# Nanobody variants against ribosomal protein eL18

The target is large ribosomal subunit protein eL18 from Thermoproteus sp. CP80.

Target sequence: MHLSKLWREKSTDGQAQRRGKPRPITFKYGQRRGGVPPNPTGPTNVRLRMLARFLRKAAKSNEAPIWAYVADLISAPRRRRVAVGVGKLNKLVNDGDVVVVPGKLLGGGRLQKKVTVAALAASRTAAEAVLESGGRLVPISALVRENPKGTNVKIVI

Starting nanobody, numbered sequentially: QVQLQESGGGLVQAGGSLRLSCAASGRTDSLATMGWFRQAPGKEREFVTAIYLERGLTNYADSVKGRFTISRDNAKNTAYLQMNSLKPEDTAVYYCAGATVAAFKNPSYYDYWGQGTQVTVSS

Modelled complex:
Amino acid sequence: MHLSKLWREKSTDGQAQRRGKPRPITFKYGQRRGGVPPNPTGPTNVRLRMLARFLRKAAKSNEAPIWAYVADLISAPRRRRVAVGVGKLNKLVNDGDVVVVPGKLLGGGRLQKKVTVAALAASRTAAEAVLESGGRLVPISALVRENPKGTNVKIVI
Amino acid sequence: QVQLQESGGGLVQAGGSLRLSCAASGRTDSLATMGWFRQAPGKEREFVTAIYLERGLTNYADSVKGRFTISRDNAKNTAYLQMNSLKPEDTAVYYCAGATVAAFKNPSYYDYWGQGTQVTVSS
């Protein structure tokens, strides 16, 4: 799984509305002159916003507040984003556990438990640690689809 | 949907080499992991090796480390298993497997399986 791309499932970003003519940009004063507006968000920001929207919808439709909480955490400013080392993860989980890290999973330390981990991103060494222990890495959206109510899911911050 | 087709199996003498191929077709961009498992008669299916495609991370069963190498040709959506220094205990049906998530050893995490190809190593 490529965790730096929050949504591993193949999906065209097909919700972008087809636009006819380029819109003129008229605003206060930096009116757009002579160019197509840049994409208003980078791929990571769009994917993060789409994930947060997906999670809030899932929380409502499944009566599962856990997903709204995860949505809030992944929406935090970058300086406040969650980052969890595999050593901390190892102390908090048991074999067979399913965990969400609503941020980046970092290397460092040992992971000796077979766990399913859903995260926004994982360093190479963190990914290796999870996989070599017999666990798996999944996108957060895939975990929600597998377990919509979030039963027995642990959040590790 | 992903379809997996193995090829390259056969009979080989102990100490010999064989290269297996697994061609993936269909929604191959959904694959995160490709791997190989094997099953000898009367035994459970066992993990041989896997590659997590995004990062090129590989893992090998202890029984094959140093002798087997997994690789992938991204342009052809094909995974390869180079098997060197083959032993009679490597005799098995070899299955290619694909997963939509990052995983190594656990076969229950793999969504797609080939039909298998027989490898027989004579002493």

All structures and effects here are computed predictions of the binding interface, not measurements.

## 1. R55Q/A103Y

Variant R55Q/A103Y is predicted to be strongly affinity-lowering. In the parent sequence, CDR2 residue R55 hydrogen-bonds to the target's A122 backbone and lies against its R124, while CDR3 residue A103 only grazes the surface. The variant cannot be placed reliably, and neither mutation can be singled out.

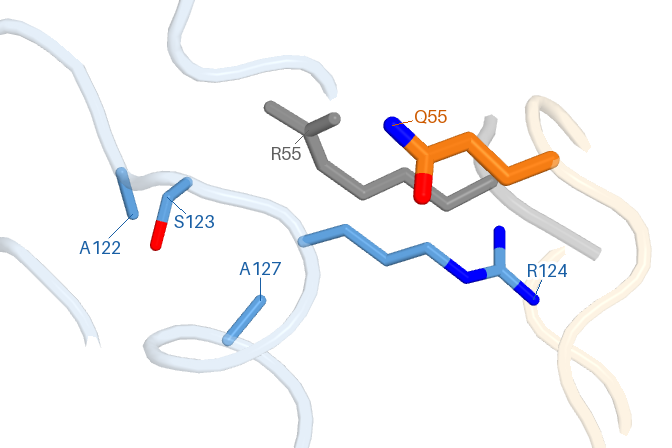
R55Q overlaid on the parent pose near target A122, S123, R124 and A127, with the old side chain gray, the new one orange and target residues blue. Here and below, any dashes link polar atoms that lie close in one sampled model; the text goes by what most predictions agree on, which may be fewer bonds.

## 2. Y109L

As a result of Y109L, much predicted affinity is lost. The CDR3 tyrosine rests on target G135 and R136, and with leucine no dependable binding mode emerges. A branched, purely hydrophobic side chain may be a poor partner for that arginine.

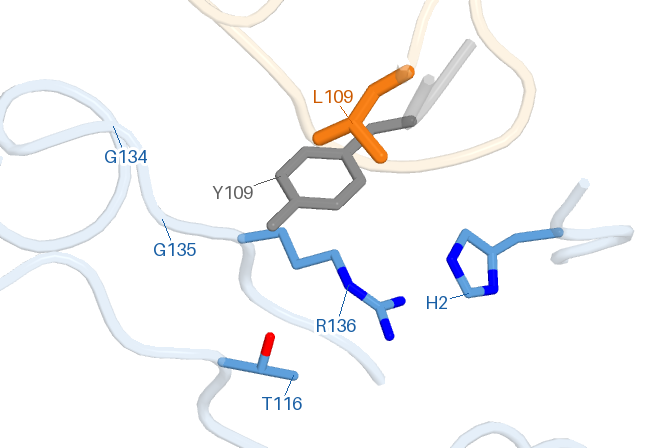
Y109L beside target G134, G135 and R136.

## 3. Y52F/N59R/Y109W

The binder carrying Y52F/N59R/Y109W falls far below the parent sequence in modelled binding. Binder Y52, against target L131, loses its hydroxyl, while larger side chains arrive near target E132 and R136. The resulting placement is too uncertain to show which change is responsible.

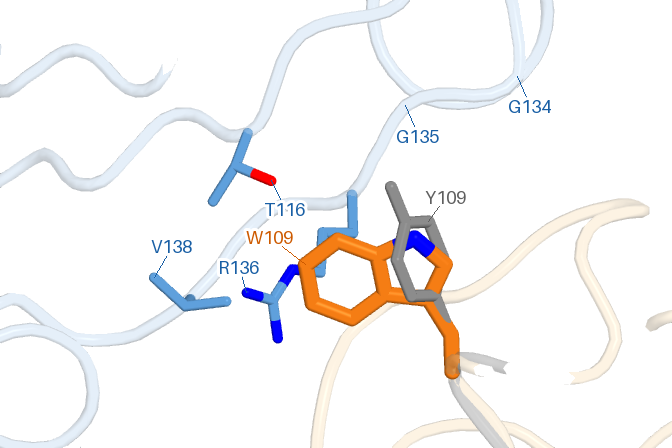
Y109W overlaid on the parent pose near target G135, R136 and V138.

## 4. S30K/Y52D/L57F

Per the model, S30K/Y52D/L57F probably impairs recognition severely. Binder S30 only brushes target R8, but Y52 covers target L131 and L57 sits on the same helix. A charge beside that leucine or extra bulk on the helix could be costly, though no trustworthy pose supports either explanation.

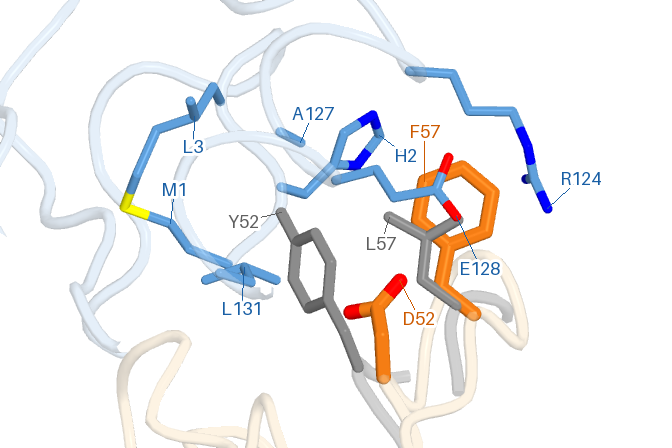
L57F and Y52D overlaid on the parent pose near target R124, A127, E128 and L131.

## 5. N59K

Once N59K is introduced, the nanobody becomes a weaker predicted binder. The CDR2 asparagine hardly reaches target E132, whereas lysine packs against it and forms a salt bridge. These contacts do not explain the loss, and the starting design remains the parent sequence.

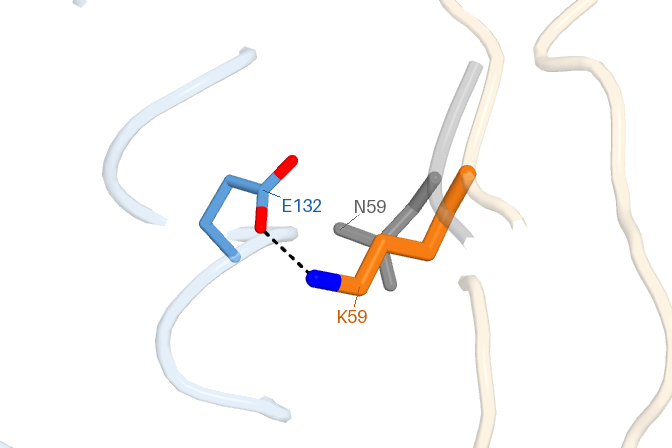
N59K beside target E132.

## 6. A102G

Variant A102G is predicted to be affinity-enhancing. This CDR3 position gives up its methyl contacts with target L131 and L137 but keeps its main-chain hydrogen bond to the L137 backbone. Binder Y52 now reaches L137 too, suggesting that glycine lets the loops settle around the target strand. A102G is carried forward.

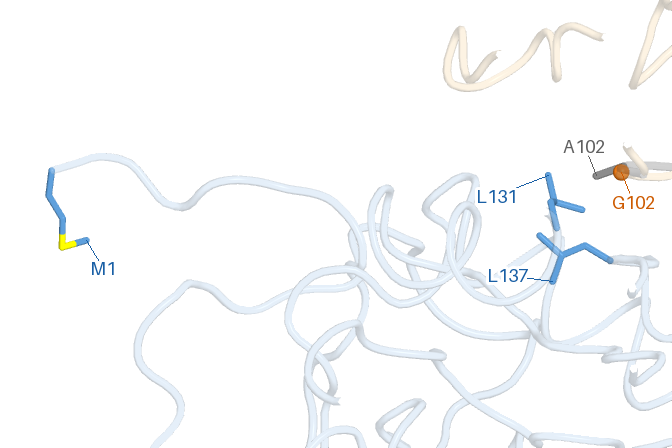
A102G beside target L131 and L137.

## 7. A32L/R55F

As a result of A32L/R55F, predicted affinity is gained. In CDR1, L32 reaches target P139, where alanine has no lasting contact. F55 trades the arginine's hydrogen bonds for packing across target S123, R124 and A127, while binder Y52 leaves target L137. Added nonpolar contact at either site could account for the gain, and both mutations join the parent sequence.

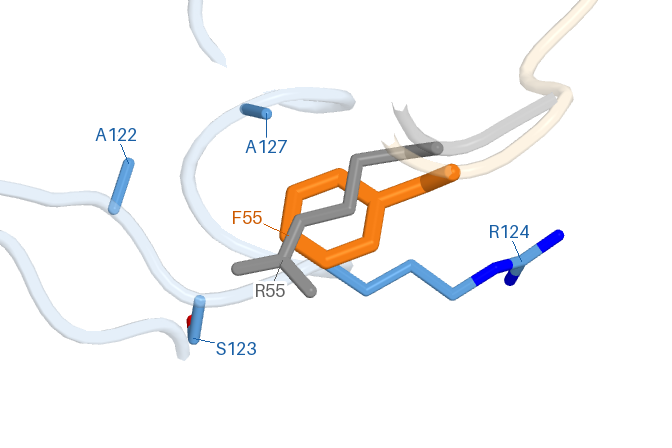
R55F beside target A122, S123, R124 and A127.

## 8. S30I

The binder carrying S30I roughly matches the parent sequence in modelled binding. Neither serine nor isoleucine at this CDR1 position engages the target consistently, which probably explains the indifference. The parent sequence stays as it is.

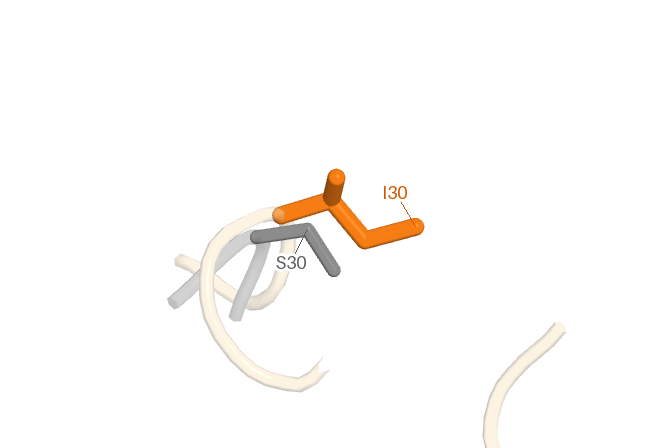
S30I, with no target residue close enough to draw.

## 9. Y52M/A103S

Per the model, Y52M/A103S probably impairs recognition greatly. The nanobody adopts a different pose, with M52 on target L137 where Y52 covers target A127 and L131. S103 loses alanine's faint contact with target L131 and G135. The tyrosine ring may help seat the binder on the helix, but its effect is not isolated.

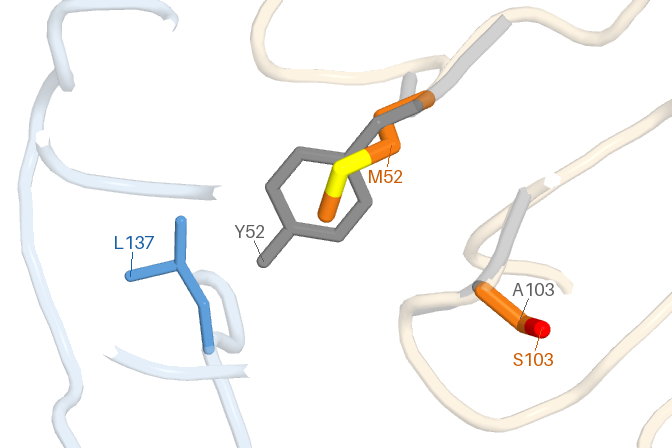
Y52M and A103S with target L137, the old binder overlaid on the new pose.

## 10. L57E

Once L57E is introduced, the nanobody is expected to bind far more weakly. L57 in CDR2 nestles among target R124, A127 and E128, and glutamate yields no convincing complex. The alanine and the aliphatic stems of its charged neighbors likely form a nonpolar patch, where a carboxylate would be costly to bury and could be repelled by E128.

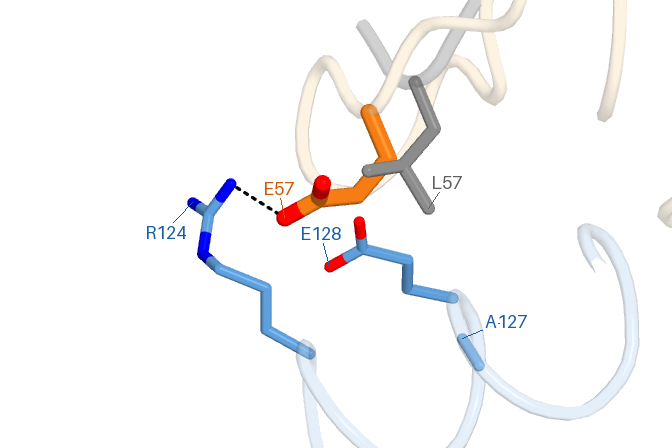
L57E beside target R124, A127 and E128.

## 11. F55Y/G102R

Variant F55Y/G102R is predicted to be sharply affinity-lowering. It adds a hydroxyl to the ring on target S123, R124 and A127, and a long charged side chain where the binder backbone meets target L137. Crowding at position 102 is plausible, but the pose is unresolved and the two effects cannot be separated.

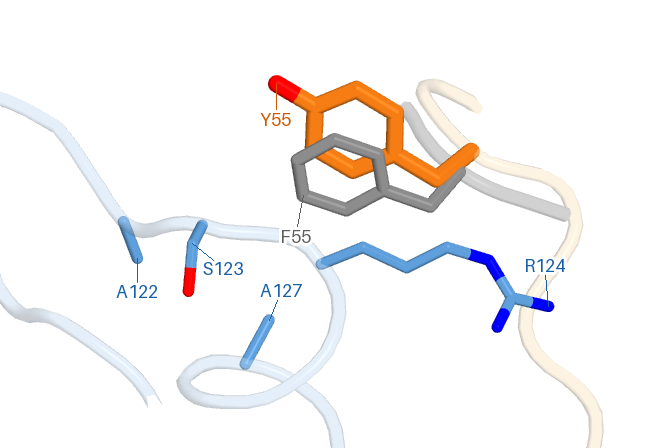
F55Y overlaid on the parent pose near target S123, R124 and A127.

## 12. L57K/A103F

As a result of L57K/A103F, computed affinity drops steeply. Lysine puts a positive charge in leucine's place beside target R124, and phenylalanine adds bulk where alanine skims target L131 and G135. Either could disrupt the fit, and the model finds no reliable arrangement.

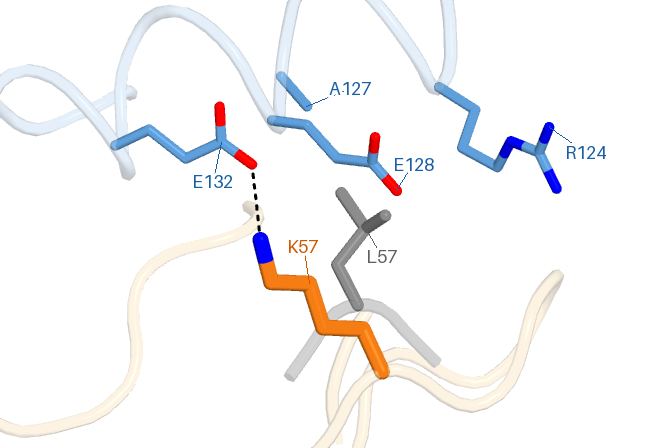
L57K beside target R124, A127, E128 and E132.

## 13. F55L/G102A/Y109F

The binder carrying F55L/G102A/Y109F greatly underperforms the parent sequence in predicted binding. In a shifted pose, L55 makes a backbone hydrogen bond to target R124 but lacks the ring's packing. A102 regains side-chain contact with target L131 and L137, and F109 touches target G135 as well as R136. Lost packing at 55 and reversal of the favorable glycine mutation may both contribute.

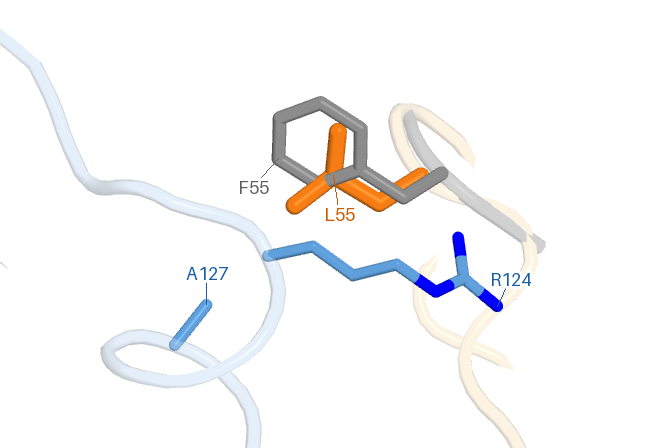
F55L near target R124 and A127, the old binder overlaid on the new pose.

## 14. S30I/K105R/Y109N

Per the model, S30I/K105R/Y109N probably enhances recognition. Positions 30 and 105 have no persistent target contact before or after, and N109 rests on target R136 as tyrosine does. The pose shifts, and target E132 gains a hydrogen bond from binder N59 while losing contact with binder F104. S30I alone is neutral, which hints at the CDR3 mutations without isolating either. All three are carried forward.

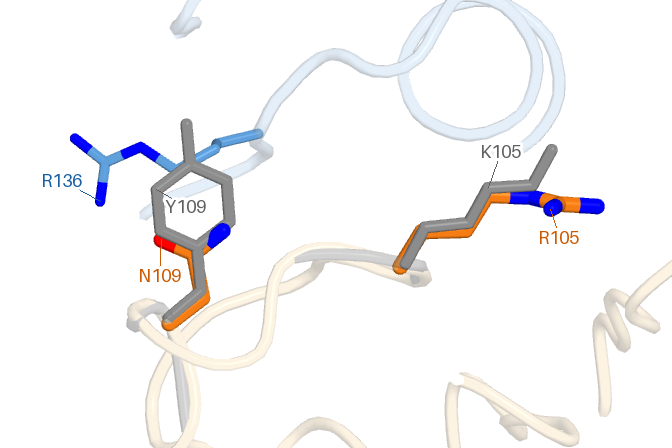
Y109N and K105R with target R136, the old binder overlaid on the new pose.

## 15. R27K/L53Y/F55W

Once R27K/L53Y/F55W is introduced, modelled binding weakens. Positions 27 and 53 still make no stable target contact. W55 hydrogen-bonds to target A122 and R124 and keeps packing on S123 and R124, but loses A127. The pose moves, bringing binder Y52 onto target L137. The larger ring may fit the helix less well, although the other mutations could also matter.

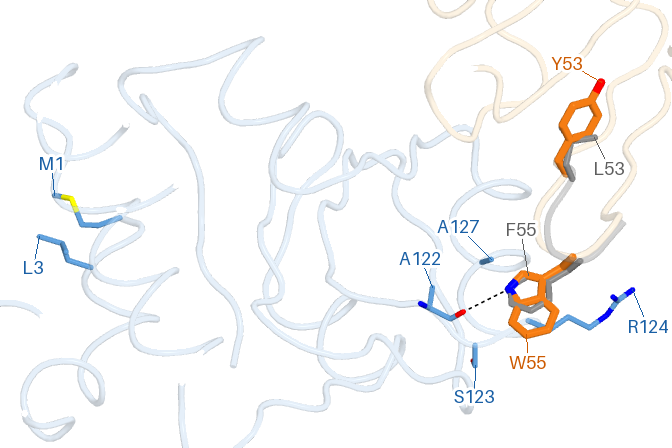
F55W and L53Y with target A122, S123, R124 and A127.

## 16. L57Y/T100S/V101P

Variant L57Y/T100S/V101P is predicted to lower affinity greatly. A bulky ring replaces the leucine on the target helix. In CDR3, T100 lies at the fringe of target P139 and V101 rests on target V138. Proline might distort the neighboring backbone hydrogen bond at binder G102, but without a credible pose the cause stays open.

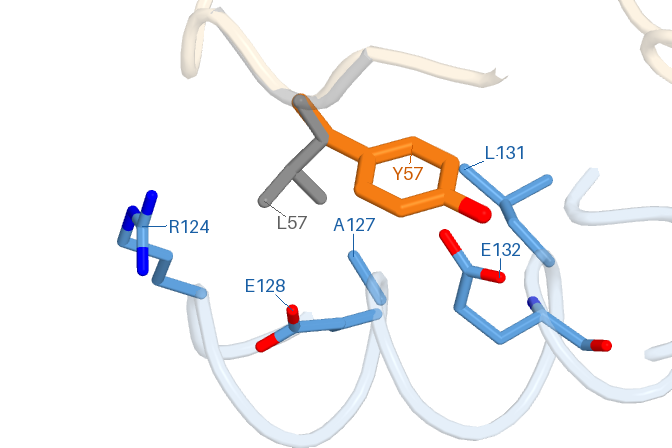
L57Y overlaid on the parent pose near target R124, A127, E128 and L131.

## 17. L32V

As a result of L32V, a large amount of predicted affinity is lost. Leucine contacts target P139, whereas valine holds no steady contact and the pose shifts. Both are hydrophobic, so this single mutation suggests that CDR1 needs leucine's extra reach.

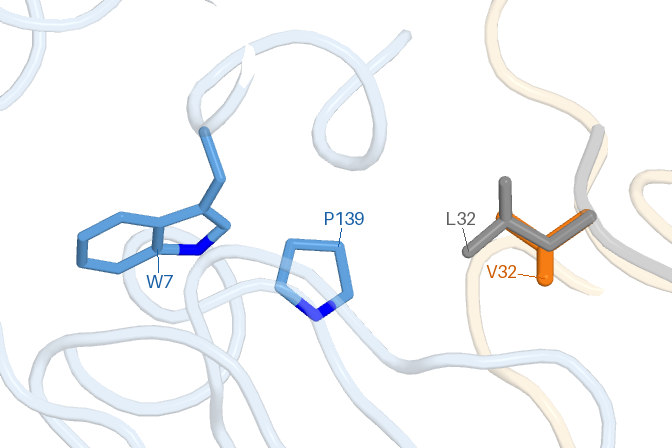
L32V with target W7 and P139.

## 18. L57N/N109F

The binder carrying L57N/N109F trails the parent sequence in computed binding. N57 replaces leucine's packing on target R124, A127 and E128 with a hydrogen bond to E128, while F109 stays on target R136. In the shifted pose, binder Y52, V101 and F104 pick up target A127, R136 and E132, respectively. Losing the leucine plausibly outweighs these additions, though F109 may share responsibility.

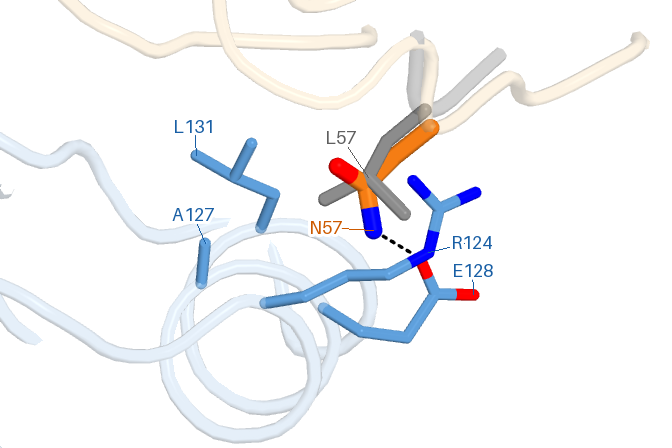
L57N beside target R124, A127, E128 and L131.

## Final design and target preferences

The best design is variant 14, which carries S30I/A32L/R55F/A102G/K105R/Y109N relative to the start. It is predicted to bind far better than the starting nanobody, with a confidently modelled interface.

Final sequence: QVQLQESGGGLVQAGGSLRLSCAASGRTDILLTMGWFRQAPGKEREFVTAIYLEFGLTNYADSVKGRFTISRDNAKNTAYLQMNSLKPEDTAVYYCAGATVGAFRNPSNYDYWGQGTQVTVSS

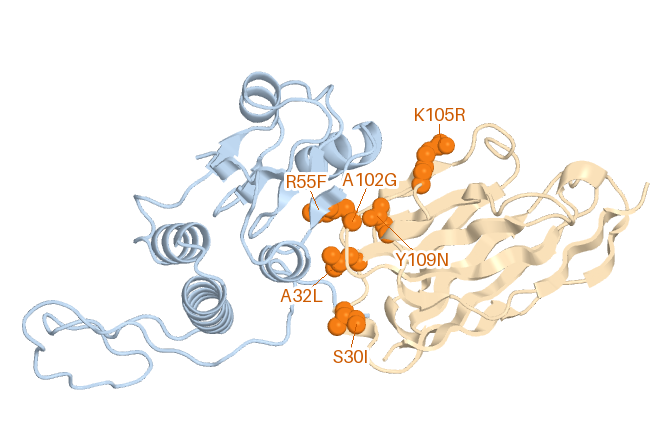
The final complex, with the target pale blue, the binder pale orange and side chains that differ from the start as orange spheres.

The predictions favor largely nonpolar coverage of the target helix from R124 to L131. Binder F55 and L57 cover the R124/A127 end, while Y52 and F104 meet target L131. Every variant replacing L57 with a charged, polar or aromatic residue fares worse, although only glutamate is tested alone. Variants replacing F55 or Y52 also lose, always alongside other mutations.

Along the adjoining target strand and loop, the predictions favor glycine at binder position 102, hydrogen-bonded to the target's L137 backbone, and a leucine at 32 long enough to reach target P139. Both preferences rest on single mutations. Binder V101 on target V138, N109 on target R136 and N59 bonded to the helix at E132 complete the interface.

The modelled results argue against shortening L32, placing leucine at 109 or lysine at 59 and, less certainly, adding bulk at 103. A new salt bridge or hydrogen bond does not by itself ensure better predicted affinity, so the favored course is to preserve the packing on the helix and P139 and keep position 102 small.